# Antibody contacts around the HPD loop of TIM14

An aspartate completes the histidine-proline-aspartate (HPD) motif of TIM14, a subunit of the mitochondrial inner membrane import translocase. Its loop formed part of the site covered by this antibody Fv, along with neighboring helices and a glycine-rich stretch near the N-terminus.

Target: MMMKPSSGSGKWIQGGFQAKMDRKEAAQILGLRESSVTRNRIKEAHRRMMIANHPDRGGSPYLASKINEAKDLLDRNTSR

Starting design: VH: QVQLVESGGGLVKPGGSLRLSCVSSGFTSSAALMSWVRQAPGGGLEWVANILPNGAFPYYVDSVKGRFTSSRDNTKNSLFLQLNSLRAEDTGIYYCTRVISTRLNWGQGTLVTVSS VL: DVVLTQSPLSLPVILGQPASISCRSSQSLLYNGRFSYLNWFQQRPGQSPRRLIYKHSDRASGVPERFSGSGSGTDFTLEISRVEAEDVGIYYCMQNLAARETFGQGTKVEIK

Modelled complex:
């Protein structure tokens, strides 16, 4: 059973990714504060995460799909 | 050159606790994916925990969920693994690893022995 | 979890001769019809593991050309074209396609 992440207070998150990603988890995956998400910050964070874990360079496709899902979710929910 | 040095291993009784540290040098990047991998006495390897860049979302193997927790302190170039409620099956050498792009680095490991 | 089964578990080798190690996966490791996410690691005596191969056949930086990986889907092979004394150690396959990375049991390579 996946433990619910602590809301912005702790560094200790038990369990894996949620079955259905929400905005809070997407921001956590990209290392962004939910209140300060902008399109430029999403782009920069995604790039840094993909440098760490790009499938073409031997990184995990599973983790890459989660990083991409996070970016897409935040892009849809961010106007500017 | 990149170096990863683990410490904090030792002999502990079942139910005890240890705190492992991994100090990196030669390169610091918030873009690095870091992990803990352990090796049992028989040689078996197990990927124990993955820690996203900036330490925002640790992921653990099921056998250690609720007992092990990991964090990063970027100001000290350090990764930590808190081992609680230790069991005999947790005995092994604990390595930290770092990957960025195609480069994967391992530390030398720290020995954890859980025995009565 | 994805189970990786290596064969053989113990491999005596002769210097200068070829050697090969097999790894079978309980599930296909093929991603998007392009690459299989099967890795090979070497652990020399008294040392930490190091990666030799990623994406089933790509050599990691600094790995001699005598090491090559091949295979597809569920069946993979690591080949050493000409064994050298420094190749003694334990070799592990590992998959990083699934959510939980898993290793094979290891193959101990030793000079006969």
């Amino acid at each position: 059973m996946m433990m619910k992440p602590s809301s912005g207070s702790g560094k200790w998150i038990q369990g894996g990714f949620q079955a259905k990603m929400d905005r809070k988890e997407a921001a956590q995956i990209l290392g962004l504060r939910e209140s300060s998400v902008t399109r430029n910050r999403i782009k920069e964070a995604h790039r840094r995460m993909m440098i760490a874990n790009h499938p073409d360079r031997g990184g995990s496709p599973y983790l890459a799909s989660k990083i991409n899902e996070a970016k897409d979710l935040l892009d849809r929910n961010t106007s500017r | 050159q990149v170096q990863l040095v683990e410490s904090g291993g030792g002999l502990v009784k079942p139910g005890g606790s240890l705190r492992l540290s991994c100090v990196s040098s030669g390169f610091t990047s918030s873009a690095a994916l870091m992990s803990w991998v352990r090796q049992a006495p028989g040689g078996g390897l197990e990927w124990v925990a993955n820690i996203l860049p900036n330490g925002a979302f640790p992921y653990y193997v099921d056998s250690v969920k609720g007992r092990f927790t990991s964090s990063r302190d970027n100001t000290k170039n350090s990764l930590f693994l808190q081992l609680n409620s230790l069991r005999a099956e947790d005995t092994g050498i604990y390595y930290c690893t770092r990957v960025i792009s195609t480069r994967l680095n391992w530390g030398q490991g720290t020995l954890v022995t859980v025995s009565s | 979890d994805v189970v990786l089964t290596q064969s053989p578990l113990s491999l005596p080798v002769i210097l200068g001769q070829p050697a090969s190690i097999s790894c079978r996966s309980s599930q296909s490791l093929l991603y998007n019809g392009r690459f299989s996410y099967l890795n090979w690691f070497q652990q020399r005596p008294g040392q930490s593991p190091r990666r030799l191969i990623y994406k089933h056949s790509d050599r990691a930086s600094g790995v001699p050309e005598r090491f090559s990986g091949s295979g597809s889907g569920t069946d993979f092979t690591l080949e050493i074209s000409r064994v050298e004394a420094e190749d003694v150690g334990i070799y592990y396959c590992m998959q990083n396609l699934a959510a939980r990375e898993t290793f094979g049991q290891g193959t101990k390579v030793e000079i006969k």

All structures and binding effects described here were computed, not measured. HC and LC mark the antibody's heavy and light chains, each numbered sequentially. Every trial was made on the working design, the best so far, and compared with it.

## The glycine-rich stretch and CDR-H3

Trial 1, HC P58D with HC Y59F, left predicted affinity about the same. The proline had grazed target I13 and G15, and the aspartate found no stable partner. Phenylalanine lay against target G16 as tyrosine had, suggesting that the hydroxyl was dispensable. Neither edit was kept.

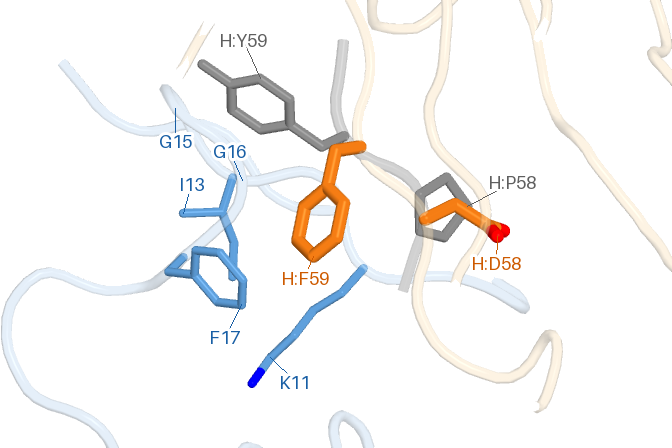
HC P58D and Y59F near target I13, G15, G16 and F17, with old side chains gray, new ones orange and target residues blue. In every panel, a dashed line is a polar contact in that particular model; the description keeps to bonds found in a majority of the models.

HC I100L, in trial 2, was also predicted to make little difference to binding and was set aside. Leucine settled against target I51 and A52, which isoleucine had only brushed, while HC L52 lost contact with target M49.

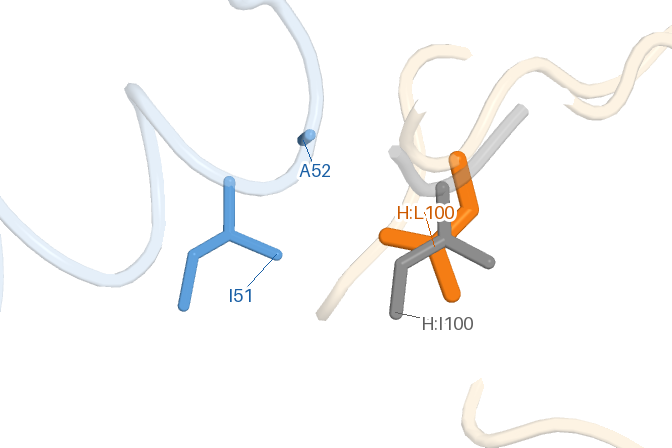
HC I100L beside target I51 and A52.

## The HPD loop

Trial 3 combined LC Y37F and LC K55V, and predicted affinity decreased sharply. Phenylalanine still rested against target P55 and P61 but lacked the hydroxyl that had bonded to the P55 backbone. Valine could not replace the lysine's hydrogen bond to the backbone of target D56. Losing these polar anchors probably explained the drop, though their separate costs were unknown. The pair was rejected.

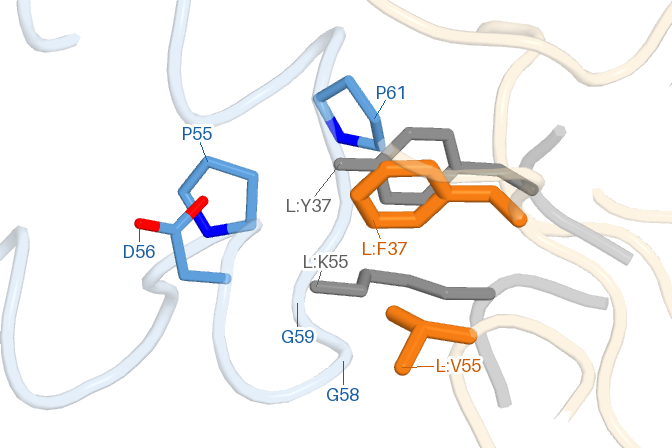
LC Y37F and K55V around target P55, D56, G58 and P61.

## CDR-H2 and the light-chain flank

With HC L52P and HC P53G in trial 4, predicted affinity hardly moved. Position 52 gave up hydrophobic contacts with target I29, M49 and L63, and position 53 left M49. The pose shifted, and HC A31 and L33 gained backbone hydrogen bonds to target N53, perhaps in compensation. The working design stayed as it was.

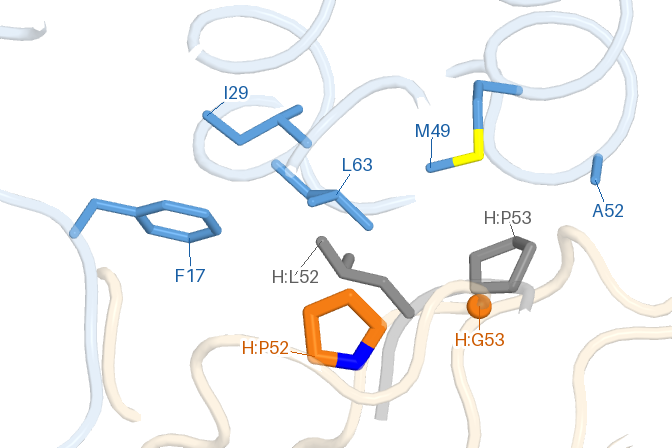
HC L52P and P53G near target F17, I29, M49 and L63.

Trial 5, LC H56E with LC A98E, was predicted to weaken binding and was discarded. Position 56 had no stable target contact before or after, and E98 only skimmed target Q14, S60 and Y62. The pose shifted, separating HC L33 from target L63 and HC L52 from M49. Acidic groups without partners may have been unfavorable here.

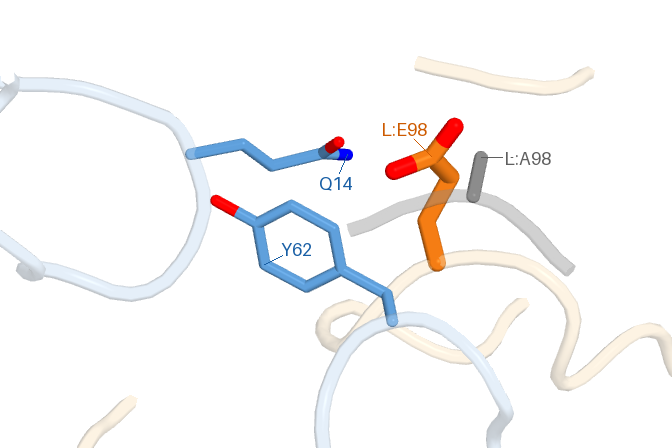
LC A98E near target Q14 and Y62.

## CDR-H3 and the helix before the HPD loop

Predicted affinity increased with HC I100Y in trial 6, and the edit entered the working design. Tyrosine lay against target I51 and A52, but so had leucine, so that contact alone seemed insufficient. This time HC S101 also gained a backbone hydrogen bond with target A52, and HC N54 bonded to the backbone of target I29. The larger ring may have helped seat the loops.

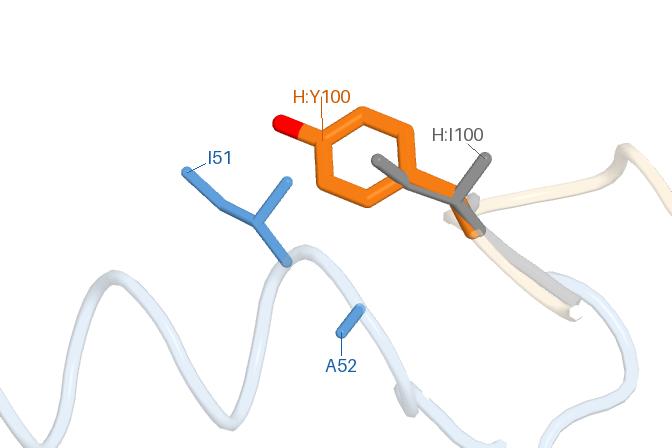
HC I100Y against target I51 and A52.

Trial 7 added HC S101G and LC E101F, which together were predicted to strengthen binding and were carried forward. Glycine kept the backbone hydrogen bond with target A52 but lost the one with I51. On the LC, an unengaged glutamate became a ring resting against target S60. HC A31 also gained contacts with target M49 and N53. Added surface contact was a plausible benefit, but neither edit was tested alone.

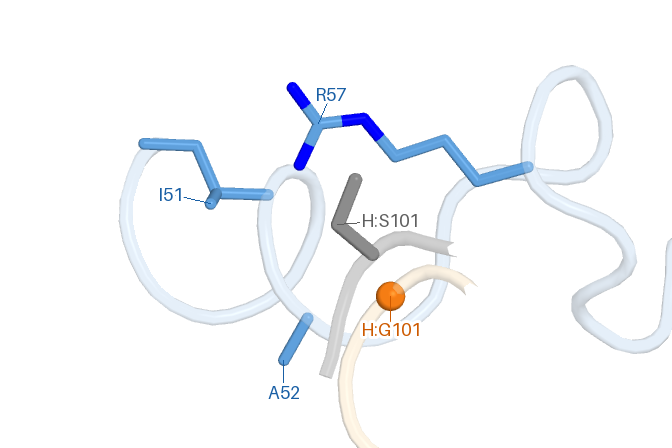
HC S101G near target I51, A52 and R57.

## CDR-H2 along the target backbone

In trial 8, HC P53G and HC F57I increased predicted affinity, and both joined the working design. Glycine retained only a light touch on target M49, which HC L52 now contacted. Isoleucine gave up the ring's contacts with target F17 and L63, lying against G15 and pairing backbones with G16 instead. HC N54 gained hydrogen bonds to the backbones of target Q28 and G31. Smaller side chains may have let the loop approach more closely, though P53G had brought no predicted gain alongside L52P.

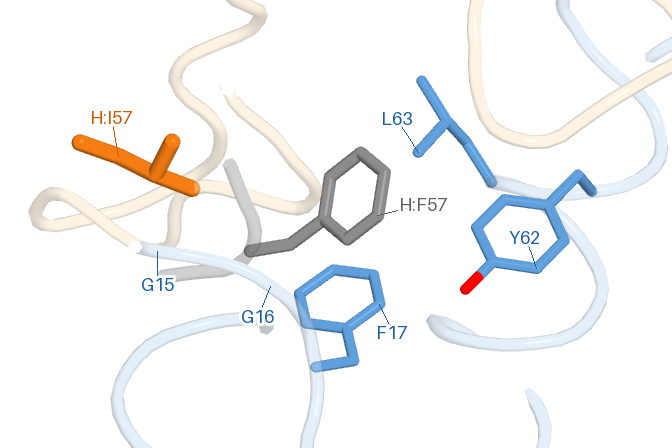
HC F57I among target G15, G16, F17, Y62 and L63.

Trial 9 tested HC G55A, with no clear change in predicted affinity. Like glycine, alanine only grazed target Q28. HC A56 gained contact with target F17, while hydrogen bonds from HC N54 to target G31 and L32, and from HC P58 to F17, disappeared. Glycine was retained.

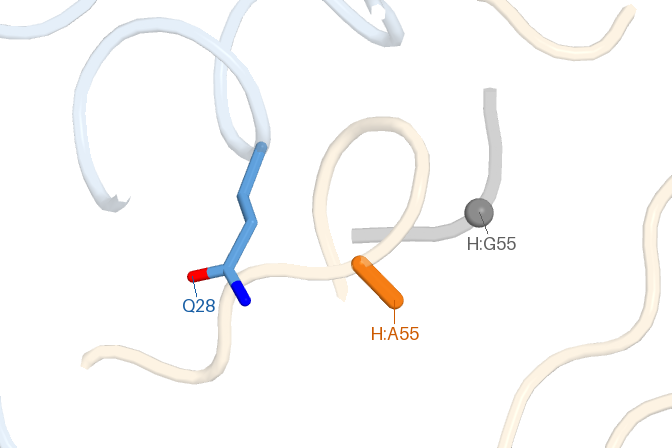
HC G55A beside target Q28.

## The target's arginines and the Y62 surface

HC S30R and HC T102S, paired in trial 10, left predicted binding essentially unchanged and were not adopted. Arginine replaced a hydrogen bond to target R48 with a close approach of like charges. Serine exchanged threonine's packing against target R57 for a backbone hydrogen bond, and LC R34 formed a salt bridge with target D56. These effects may have cancelled.

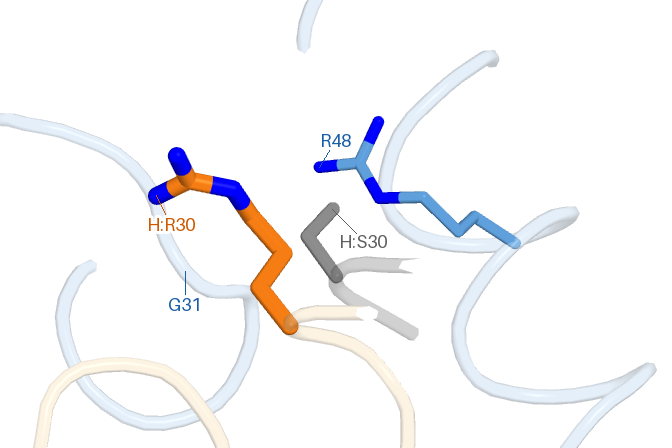
HC S30R near target G31 and R48.

Trial 11 brought LC Y54H with LC A99M, and predicted affinity decreased, so both were dropped. Histidine loosened the tyrosine's contact with target R57 and G58, while methionine kept target Y62 and reached F17. HC N54 and P58 lost the same hydrogen bonds as in trial 9, where the loss was tolerated. That pointed toward poorer ring coverage or crowding by methionine, without distinguishing them.

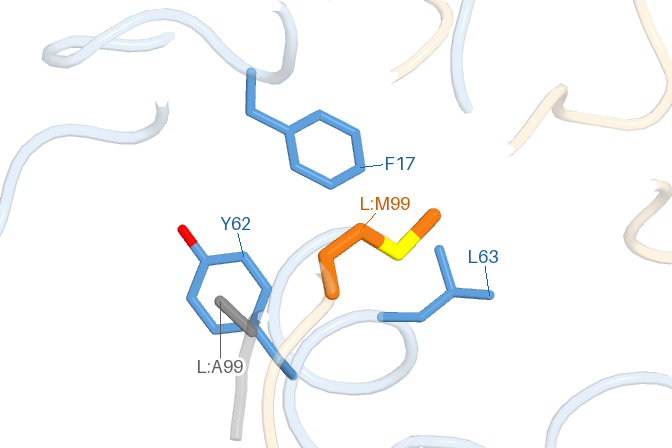
LC A99M near target F17, Y62 and L63.

## Around F17 and the HPD loop

For HC P58S with LC A98Y in trial 12, predicted affinity held level. Serine kept the proline's packing and backbone bond with target F17 and added a bond with G16, but lost L63. HC I57 meanwhile lost its own bond with G16. Tyrosine, like alanine, remained at the fringe of target Y62. Neither edit went forward.

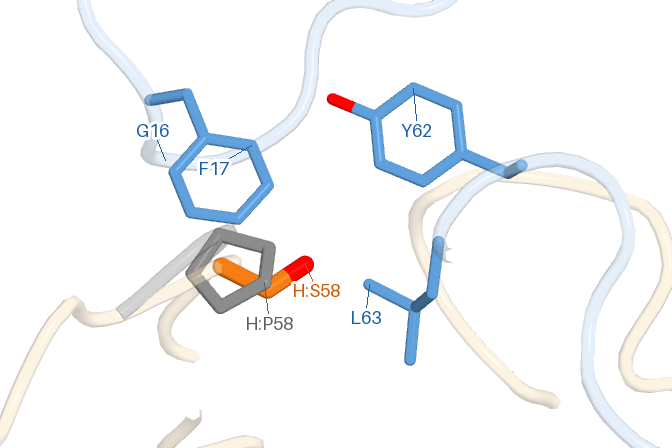
HC P58S near target G16, F17, Y62 and L63, with the old binder laid onto the new pose.

The trial 13 pair, HC P58V and LC N96H, was predicted to weaken binding and was rejected. Valine still contacted target F17 and L63 but lost the backbone bond with F17. Histidine preserved the asparagine's hydrogen bonds with target G58 and S60 and added contact with G59, while LC Y37 lost contact with G58. The bulkier ring may have fitted this loop poorly.

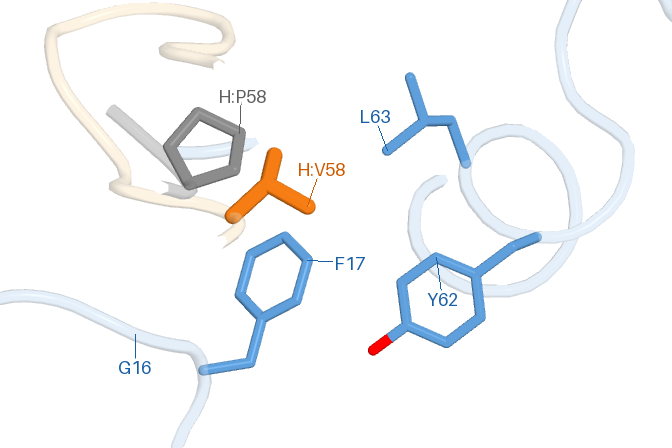
HC P58V near target G16, F17, Y62 and L63.

Trial 14, HC P58T with HC Y59F, had no appreciable effect on predicted affinity and was not retained. Either ring at 59 only brushed target G16. Threonine, like valine, contacted target F17 and L63 without the backbone bond. This cast suspicion on LC N96H in the previous trial, without proving it responsible.

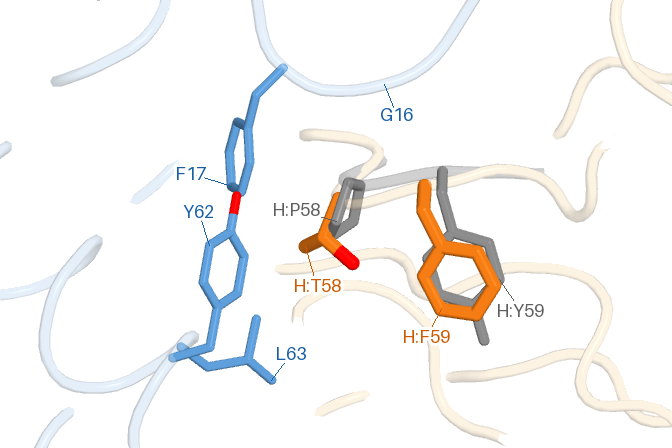
HC P58T and Y59F near target G16, F17, Y62 and L63.

HC L33F and LC Y37I decreased predicted affinity in trial 15 and were discarded. Phenylalanine met target L63 as leucine had. Isoleucine kept target P61 but lost the tyrosine's contacts with P55 and G58, including the hydrogen bond. LC F35 reaching P55 and a salt bridge from LC R34 to target D56 evidently did not compensate. The result again implicated LC Y37, though it was never edited alone.

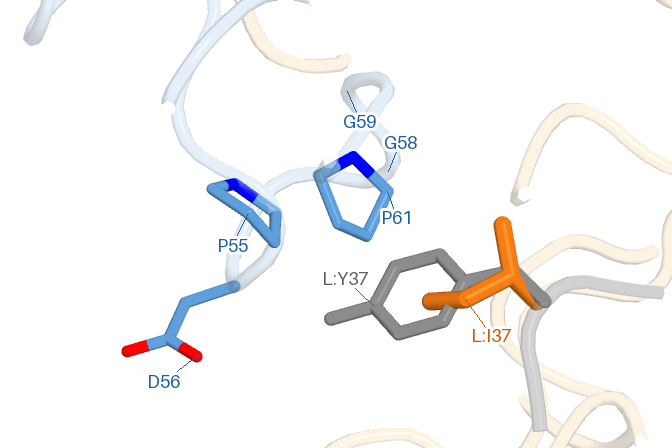
LC Y37I beside target P55, D56, G58 and P61.

## What the predictions favored

The best design overall emerged from trial 8 and carried HC P53G, F57I, I100Y and S101G with LC E101F. Its modelled interface was confident, and it was predicted to bind much more strongly than the starting design.

Final design: VH: QVQLVESGGGLVKPGGSLRLSCVSSGFTSSAALMSWVRQAPGGGLEWVANILGNGAIPYYVDSVKGRFTSSRDNTKNSLFLQLNSLRAEDTGIYYCTRVYGTRLNWGQGTLVTVSS VL: DVVLTQSPLSLPVILGQPASISCRSSQSLLYNGRFSYLNWFQQRPGQSPRRLIYKHSDRASGVPERFSGSGSGTDFTLEISRVEAEDVGIYYCMQNLAARFTFGQGTKVEIK

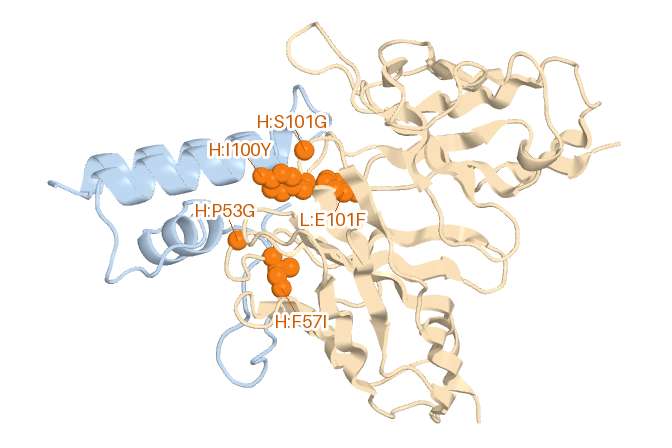
The final complex, with the target pale blue, the binder pale orange and side chains that differ from the start as orange spheres.

The predictions favored a binder that satisfied TIM14's exposed backbone. Along target P55 to S60, that meant keeping the hydrogen-bonding side chains of LC Y37, K55 and N96, with aromatic cover from LC Y54 and F101. Against target A52, they favored tyrosine at HC 100, the only gain traced to a single edit, beside a glycine that paired with the backbone.

In CDR-H2, the preferred combination was glycine at 53 and isoleucine at 57, with N54 bonding to the backbone around target Q28 to L32. Hydrophobic HC L33 and L52 covered target L63 and M49, while HC 58 and 59 tolerated some variety. The changes to avoid, all seen only in pairs, were nonpolar replacements of LC Y37 and K55, histidine at LC 54 or 96 with its accompanying edit, and unpartnered glutamates at LC 56 and 98.